Scientist: The target is a protein containing a thioredoxin-like fold domain, and this sequence may be just one domain of it: MKVEIFGSGCPRCKQTEKVMKMAVEELGTNATVEKVTDMMVMMEKGIISTPAVAIDGEIVLSGKIPSLEEAKKLLKNRL

The starting design is an 82-residue minibinder: SRLAAQLARRAEAAVQFAKDAVDELKKQGKSKKEIKDALRKIFDAAKAEIRKLGKKKGDPALAEIFVMMLNNEHRNLVLSLN

This is the structural model for those sequences.
């Protein structure tokens, strides 16, 4: 399971990355969490609202920072 | 496309410039209102530049995608001040 966080590396995007990593850790999954900051990549994927989260290539959240419970739910839907 | 790469680089540079400006203005003790006003000027100029390049190169629709990305980045920086 691959988790991608899209954004410019601003505080909101960093907080989103932090929350997703915490959720992965608390669920004990072997998911990887990766940042994507390249706007060309975001354009190619149709991402114009950040922070955005993709799980296994599917966008599951955009334009907001998830709560920890939201993040866990998003990951559990893929287990 | 080469135009998409040019627009992406210009938008990314504008965002980095805006982030650096926020950091510098905070160090100077500027108010949130003053920082928001500076951000508005920076992003307005960046969007104008992006639109100008898109029109010059014959793809204004592509430029509008990067304008939307800049609007999102502007909003993120403003929200980060709270």

Where does it sit?

Colleague: Its first and third helices cover a site made of the target's Ser8 to Arg12, Thr37 to Met40, Met42, Met43, and a loop from Ile47 to Pro51. All structures and binding effects here are computed, not measured.

Scientist: The first trial puts proline in place of the binder's Ala11. What happens?

Colleague: It is disfavored by the calculation. Alanine only grazes the target's Met39, yet with proline there is no reliable binding pose. Proline lacks a backbone amide hydrogen and probably distorts the first helix.

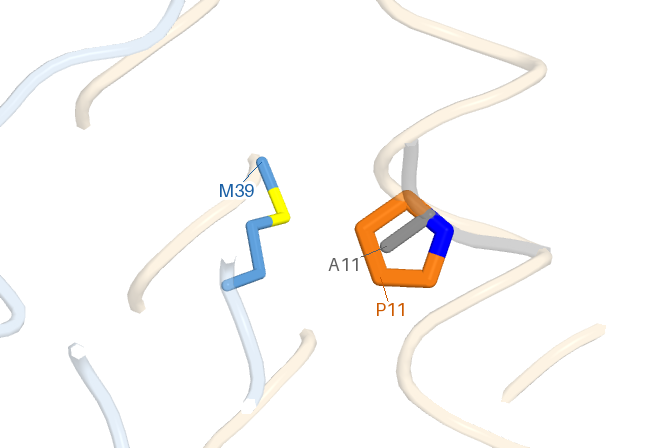
Proline in place of Ala11, overlaid on the earlier pose near target Met39, with the old side chain gray, the new one orange and the target blue. In every panel, a dashed line is a polar contact in that particular model; the description keeps to bonds found in a majority of the models.

Scientist: What about aspartate in place of Lys41, in the binder's second helix?

Colleague: That is a predicted gain, and it becomes the best design so far. Neither residue makes lasting contact with the target. Elsewhere, the binder's Ala11 now packs against target Met39 and its Asn72 hydrogen-bonds to the backbone of target Ile48. Its Lys19 loses contact with target Cys10, and its Glu73 loses a hydrogen bond to target Thr50. The effect seems indirect, and these shifts don't clearly explain it.

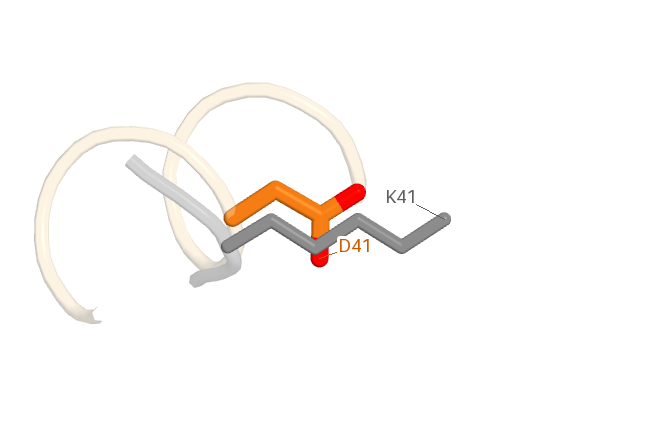
Aspartate in place of Lys41, with no target residue near enough to show.

Scientist: With Asp41 kept, how does phenylalanine in place of Ala8 fare?

Colleague: It underperforms badly in silico. Alanine rests its methyl group against the target's Met40, whereas the phenylalanine variant cannot be placed with confidence. The ring is probably too large for the gap.

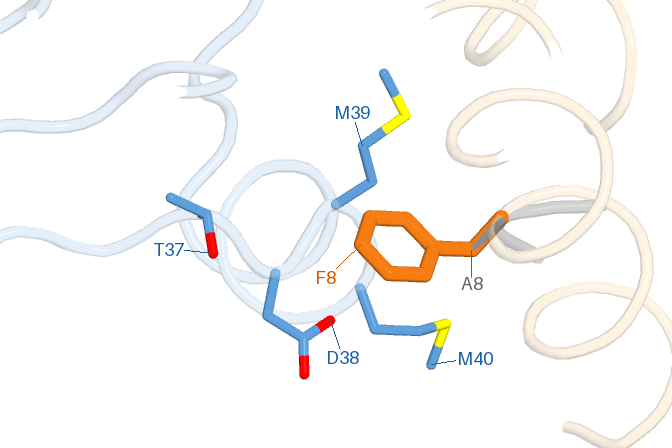
Phenylalanine in place of Ala8, overlaid on the earlier pose beside target Thr37 to Met40.

Scientist: And serine in place of the binder's Asp44?

Colleague: The predicted effect is about neutral, so aspartate stays. Neither side chain holds a contact with the target from this spot in the second helix.

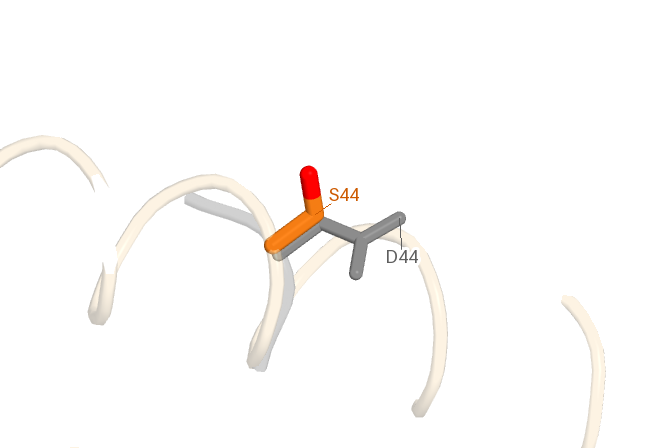
Serine in place of Asp44, with no target residue close enough to draw.

Scientist: What does glutamine in place of Glu12 do, in the first helix?

Colleague: It brings a large predicted gain, making this the best design so far. Glutamate packs against the target's Met39 and hydrogen-bonds to its backbone, but sits near the target's Asp38, another negative charge. Glutamine keeps both Met39 contacts and adds a hydrogen bond to the backbone of target Thr37. The neutral amide likely helps twice, removing repulsion and supplying a donor for a backbone carbonyl.

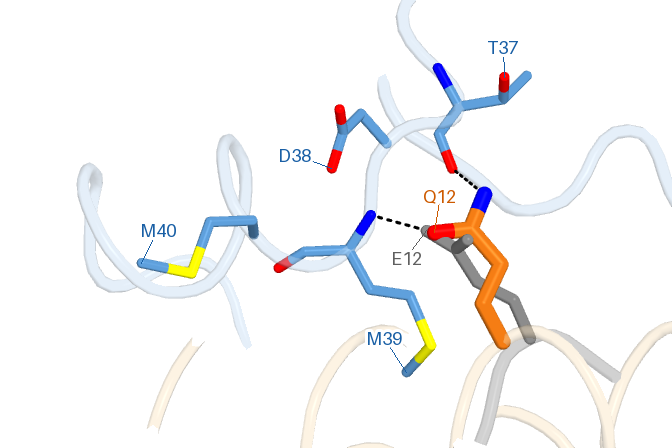
Glutamine in place of Glu12, beside target Thr37, Asp38, Met39 and Met40.

Scientist: Building on Asp41 and Gln12, what about tyrosine in place of Met69?

Colleague: That is predicted to destabilize the complex greatly. The binder's Met69 reaches from the third helix into a hydrophobic patch formed by the target's Met39, Met42, Met43 and Ile48. Tyrosine yields no dependable pose, perhaps because a rigid ring cannot mold itself to that patch.

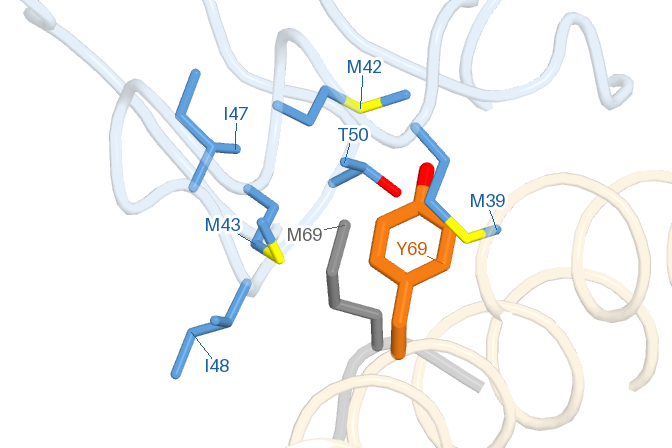
Tyrosine in place of Met69, among target Met39, Met42, Met43, Ile47, Ile48 and Thr50.

Scientist: Further along that helix, how about isoleucine in place of Asn76?

Colleague: The predicted effect is strongly negative. Asparagine packs against the target's Cys10 and Arg12, and hydrogen-bonds to that arginine and to both the side chain and backbone of target Thr50. An isoleucine side chain can make none of those bonds, which may be why its pose is uncertain.

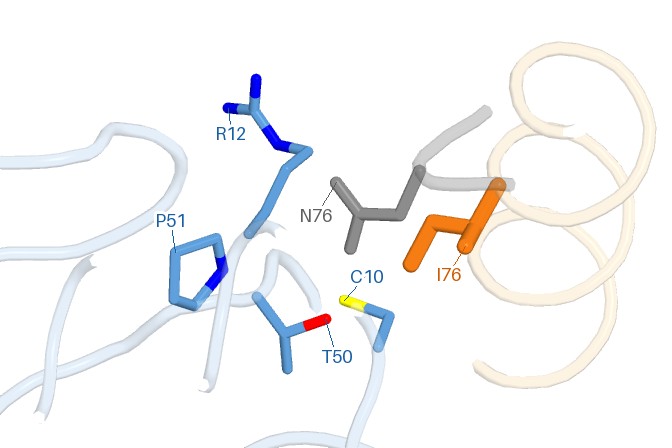
Isoleucine in place of Asn76, near target Cys10, Arg12, Thr50 and Pro51.

Scientist: What comes of glutamate in place of Leu79?

Colleague: The calculation shows essentially no change, and leucine stays. Both pack against the target's Arg12, and glutamate adds a salt bridge to it. The cost of pulling two charges away from water may cancel the benefit of pairing them.

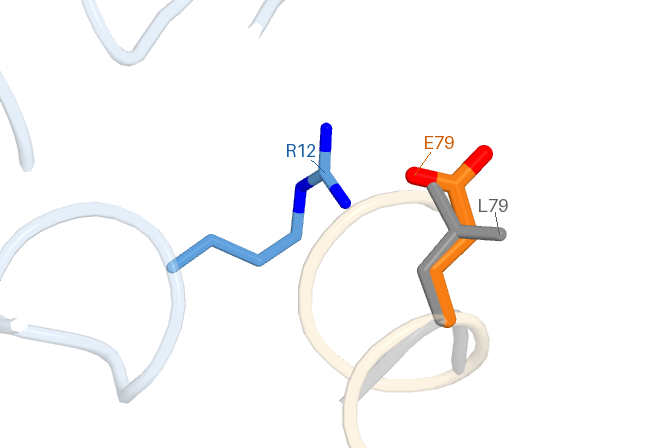
Glutamate in place of Leu79, next to target Arg12.

Scientist: And phenylalanine in place of the binder's Ser80?

Colleague: It underperforms in silico. Serine and phenylalanine both lie against the target's Pro11, so the ring finds no new partner. The contacts don't reveal why it is worse.

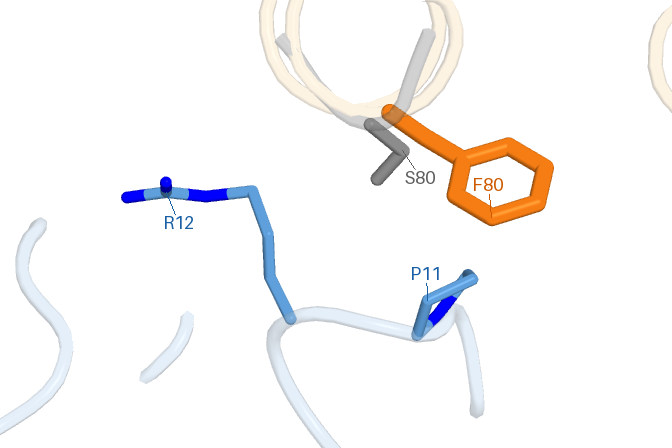
Phenylalanine in place of Ser80, near target Pro11 and Arg12.

Scientist: How does glutamine in place of Met69 do?

Colleague: It is a large predicted loss, with no trustworthy pose. Glutamine is flexible and roughly methionine's size, but brings a polar amide to the target's methionines and Ile48. Taken with tyrosine, this suggests the patch needs a side chain that is both pliable and nonpolar.

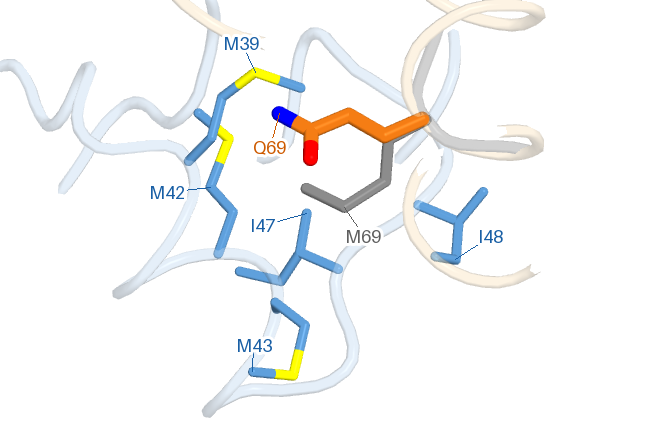
Glutamine in place of Met69, overlaid on the earlier pose among target Met39, Met42, Met43, Ile47 and Ile48.

Scientist: In the first helix, what about arginine in place of Lys19?

Colleague: It performs about equally in silico, so lysine stays. Each is long and positively charged, and each hydrogen-bonds to the backbone of the target's Ser8.

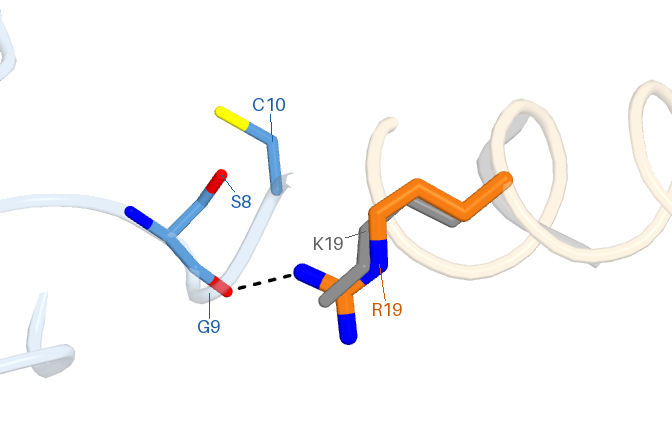
Arginine in place of Lys19, beside target Ser8, Gly9 and Cys10.

Scientist: And isoleucine in place of the binder's Gln12?

Colleague: The calculation strongly disfavors it, and no convincing pose emerges. Glutamine packs against the target's Met39 while hydrogen-bonding to the backbone there and at target Thr37. Isoleucine is also uncharged but cannot form those bonds, so avoiding negative charge is apparently not enough.

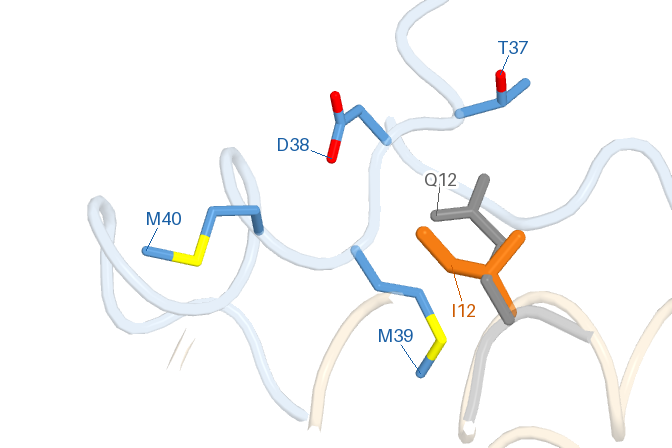
Isoleucine in place of Gln12, overlaid on the earlier pose beside target Thr37 to Met40.

Scientist: What happens with valine in place of the binder's Ala8?

Colleague: A large loss is predicted. Alanine's snug contact with the target's Met40 gives way to an uncertain pose. Valine adds only two carbons, suggesting very little spare room, and its branching also suits a helix less well.

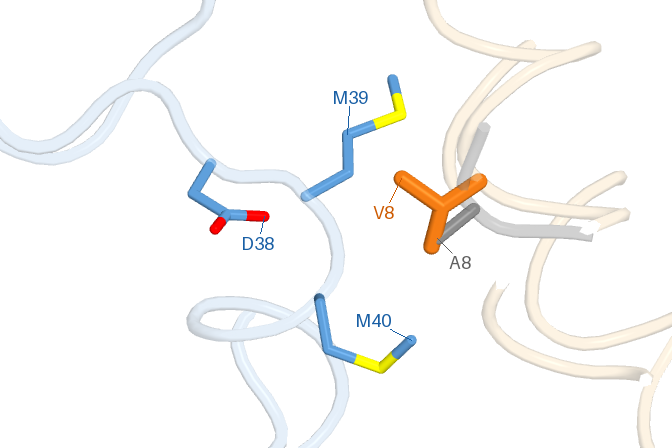
Valine in place of Ala8, near target Asp38, Met39 and Met40.

Scientist: In the third helix, what does arginine in place of Asn72 do?

Colleague: It is predicted to be severely destabilizing. Asparagine lies against the target's Ile48 and Ser49, hydrogen-bonding to the backbone of target Ile48 and Thr50 and to the threonine's side chain. Arginine gives no credible pose. It can donate hydrogen bonds too, but is probably too long to make them here.

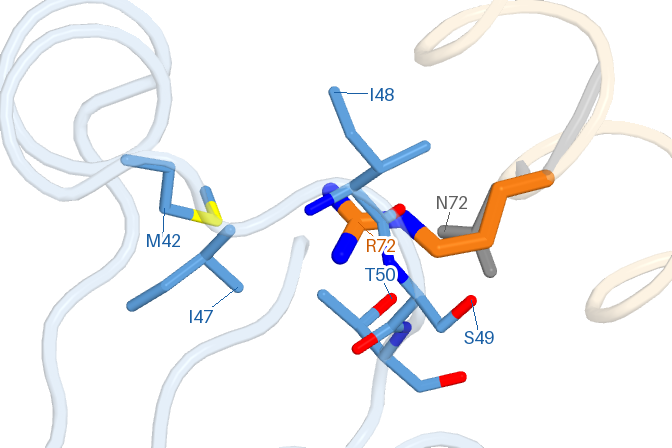
Arginine in place of Asn72, overlaid on the earlier pose near target Met42 and Ile47 to Thr50.

Scientist: How about phenylalanine in place of Asn76?

Colleague: It underperforms by a wide margin in silico, and its placement is unreliable. The ring cannot reproduce asparagine's hydrogen bonds to the target's Arg12 and Thr50, and its bulk may add crowding.

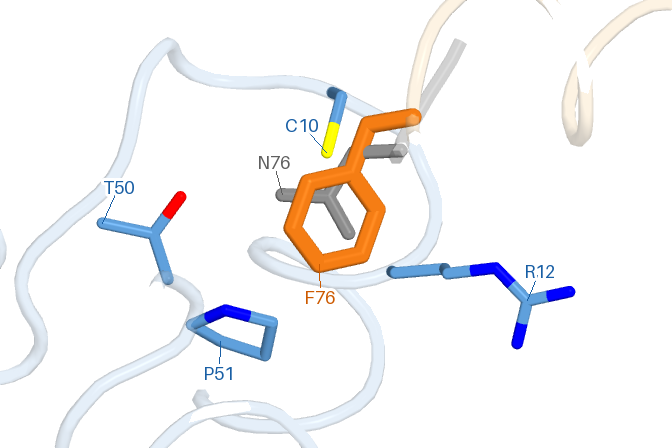
Phenylalanine in place of Asn76, near target Cys10, Arg12, Thr50 and Pro51.

Scientist: What about methionine in place of Lys19?

Colleague: The predicted effect is positive, and this is now the best design so far. Lysine's hydrogen bond to the backbone of target Ser8 is exchanged for packing against that serine and target Cys10. Since arginine changes little, this spot seems to reward nonpolar contact more than a hydrogen bond from a charged group.

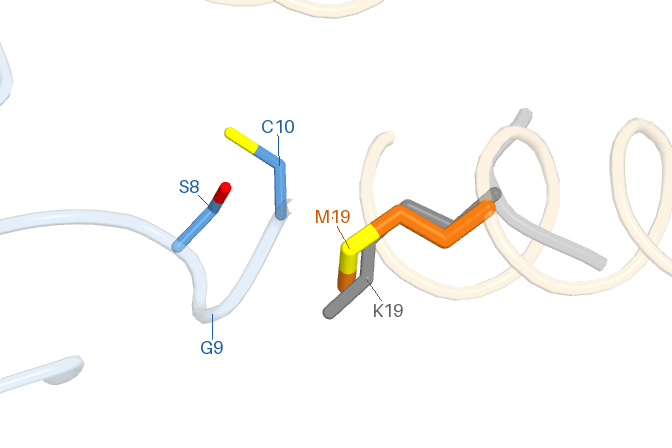
Methionine in place of Lys19, beside target Ser8, Gly9 and Cys10.

Scientist: With Met19 carried forward too, how does serine in place of Asn76 fare?

Colleague: It is disfavored by the calculation. Serine only brushes the target's Cys10 and Arg12, and asparagine's hydrogen bonds are gone. Although polar, it is probably too short to reach those partners.

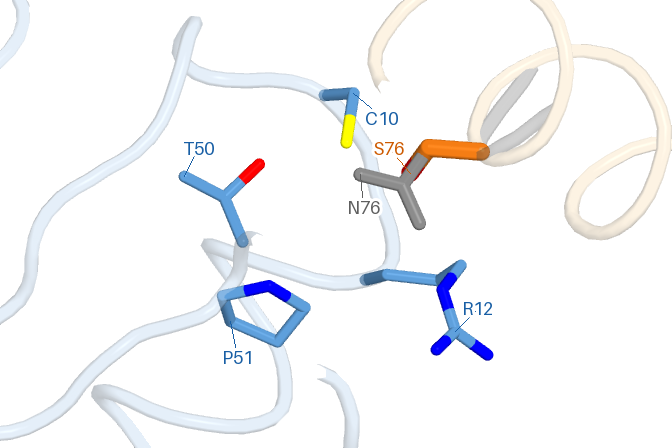
Serine in place of Asn76, near target Cys10, Arg12, Thr50 and Pro51.

Scientist: And leucine in place of the binder's Ala8?

Colleague: The predicted effect is heavily negative. Leucine touches the target's Met39 as well as Met40, and the binder's Ile65 gains contact with target Met43. However, the binder's Ala4 comes off target Met40, and its Gln12 loses both hydrogen bonds to the target backbone. The extra bulk seems to wedge the first helix away, consistent with phenylalanine and valine.

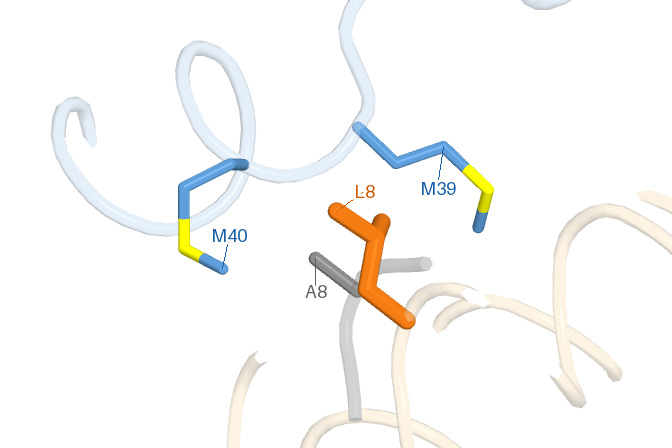
Leucine in place of Ala8, beside target Met39 and Met40.

Scientist: What does leucine in place of Asn76 give?

Colleague: A large predicted loss. Leucine is close to asparagine in shape and packs against the target's Cys10, Arg12 and Thr50, but makes no hydrogen bonds. The binder's Asn72 also loses its packing against target Ile48 and its bond to the backbone of target Thr50. Filling the space apparently cannot substitute for the amide's bonds.

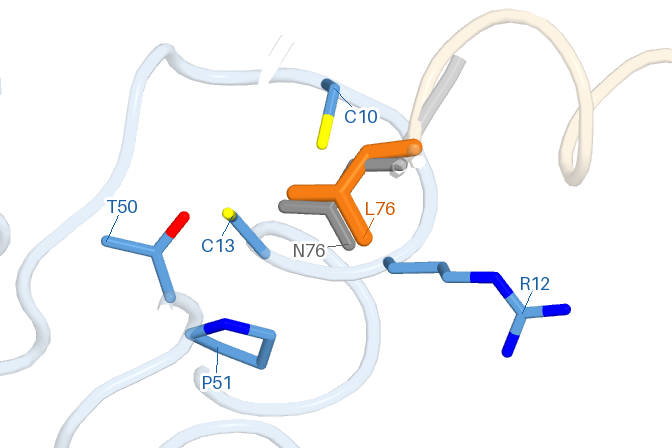
Leucine in place of Asn76, near target Cys10, Arg12, Cys13, Thr50 and Pro51.

Scientist: Which design is best overall?

Colleague: The one with aspartate in place of Lys41, glutamine in place of Glu12 and methionine in place of Lys19. It far outperforms the starting design in silico, with a confidently predicted interface. Its sequence is: SRLAAQLARRAQAAVQFAMDAVDELKKQGKSKKEIKDALRDIFDAAKAEIRKLGKKKGDPALAEIFVMMLNNEHRNLVLSLN

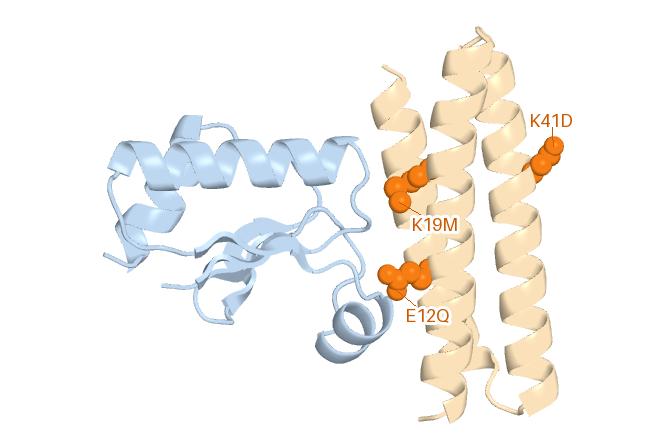
The whole final complex, with the target pale blue, the binder pale orange and the side chains that differ from the start as orange spheres.

Scientist: So what does this target want from a binder?

Colleague: The predictions favor flexible, nonpolar side chains at two binder positions: Met69 in the target's methionine-rich patch, and Met19 against target Ser8 and Cys10. The binder's Phe66 and Met68 add packing around that patch, though no trial tests them.

They also favor neutral amides of the right length: the binder's Gln12 for the target backbone at Thr37 and Met39, Asn72 for the target's loop from Ile48 to Thr50, and Asn76 for target Arg12 and Thr50. Binder position 8 does best as a small alanine against target Met40. The binder's Asp41 is favored too, though it lies away from the interface.

The calculations argue against negative charge near target Asp38, proline at binder position 11, extra bulk at binder positions 8 and 80, and trading those amides' hydrogen bonds for hydrophobic contact. An added salt bridge to target Arg12 brings no predicted advantage.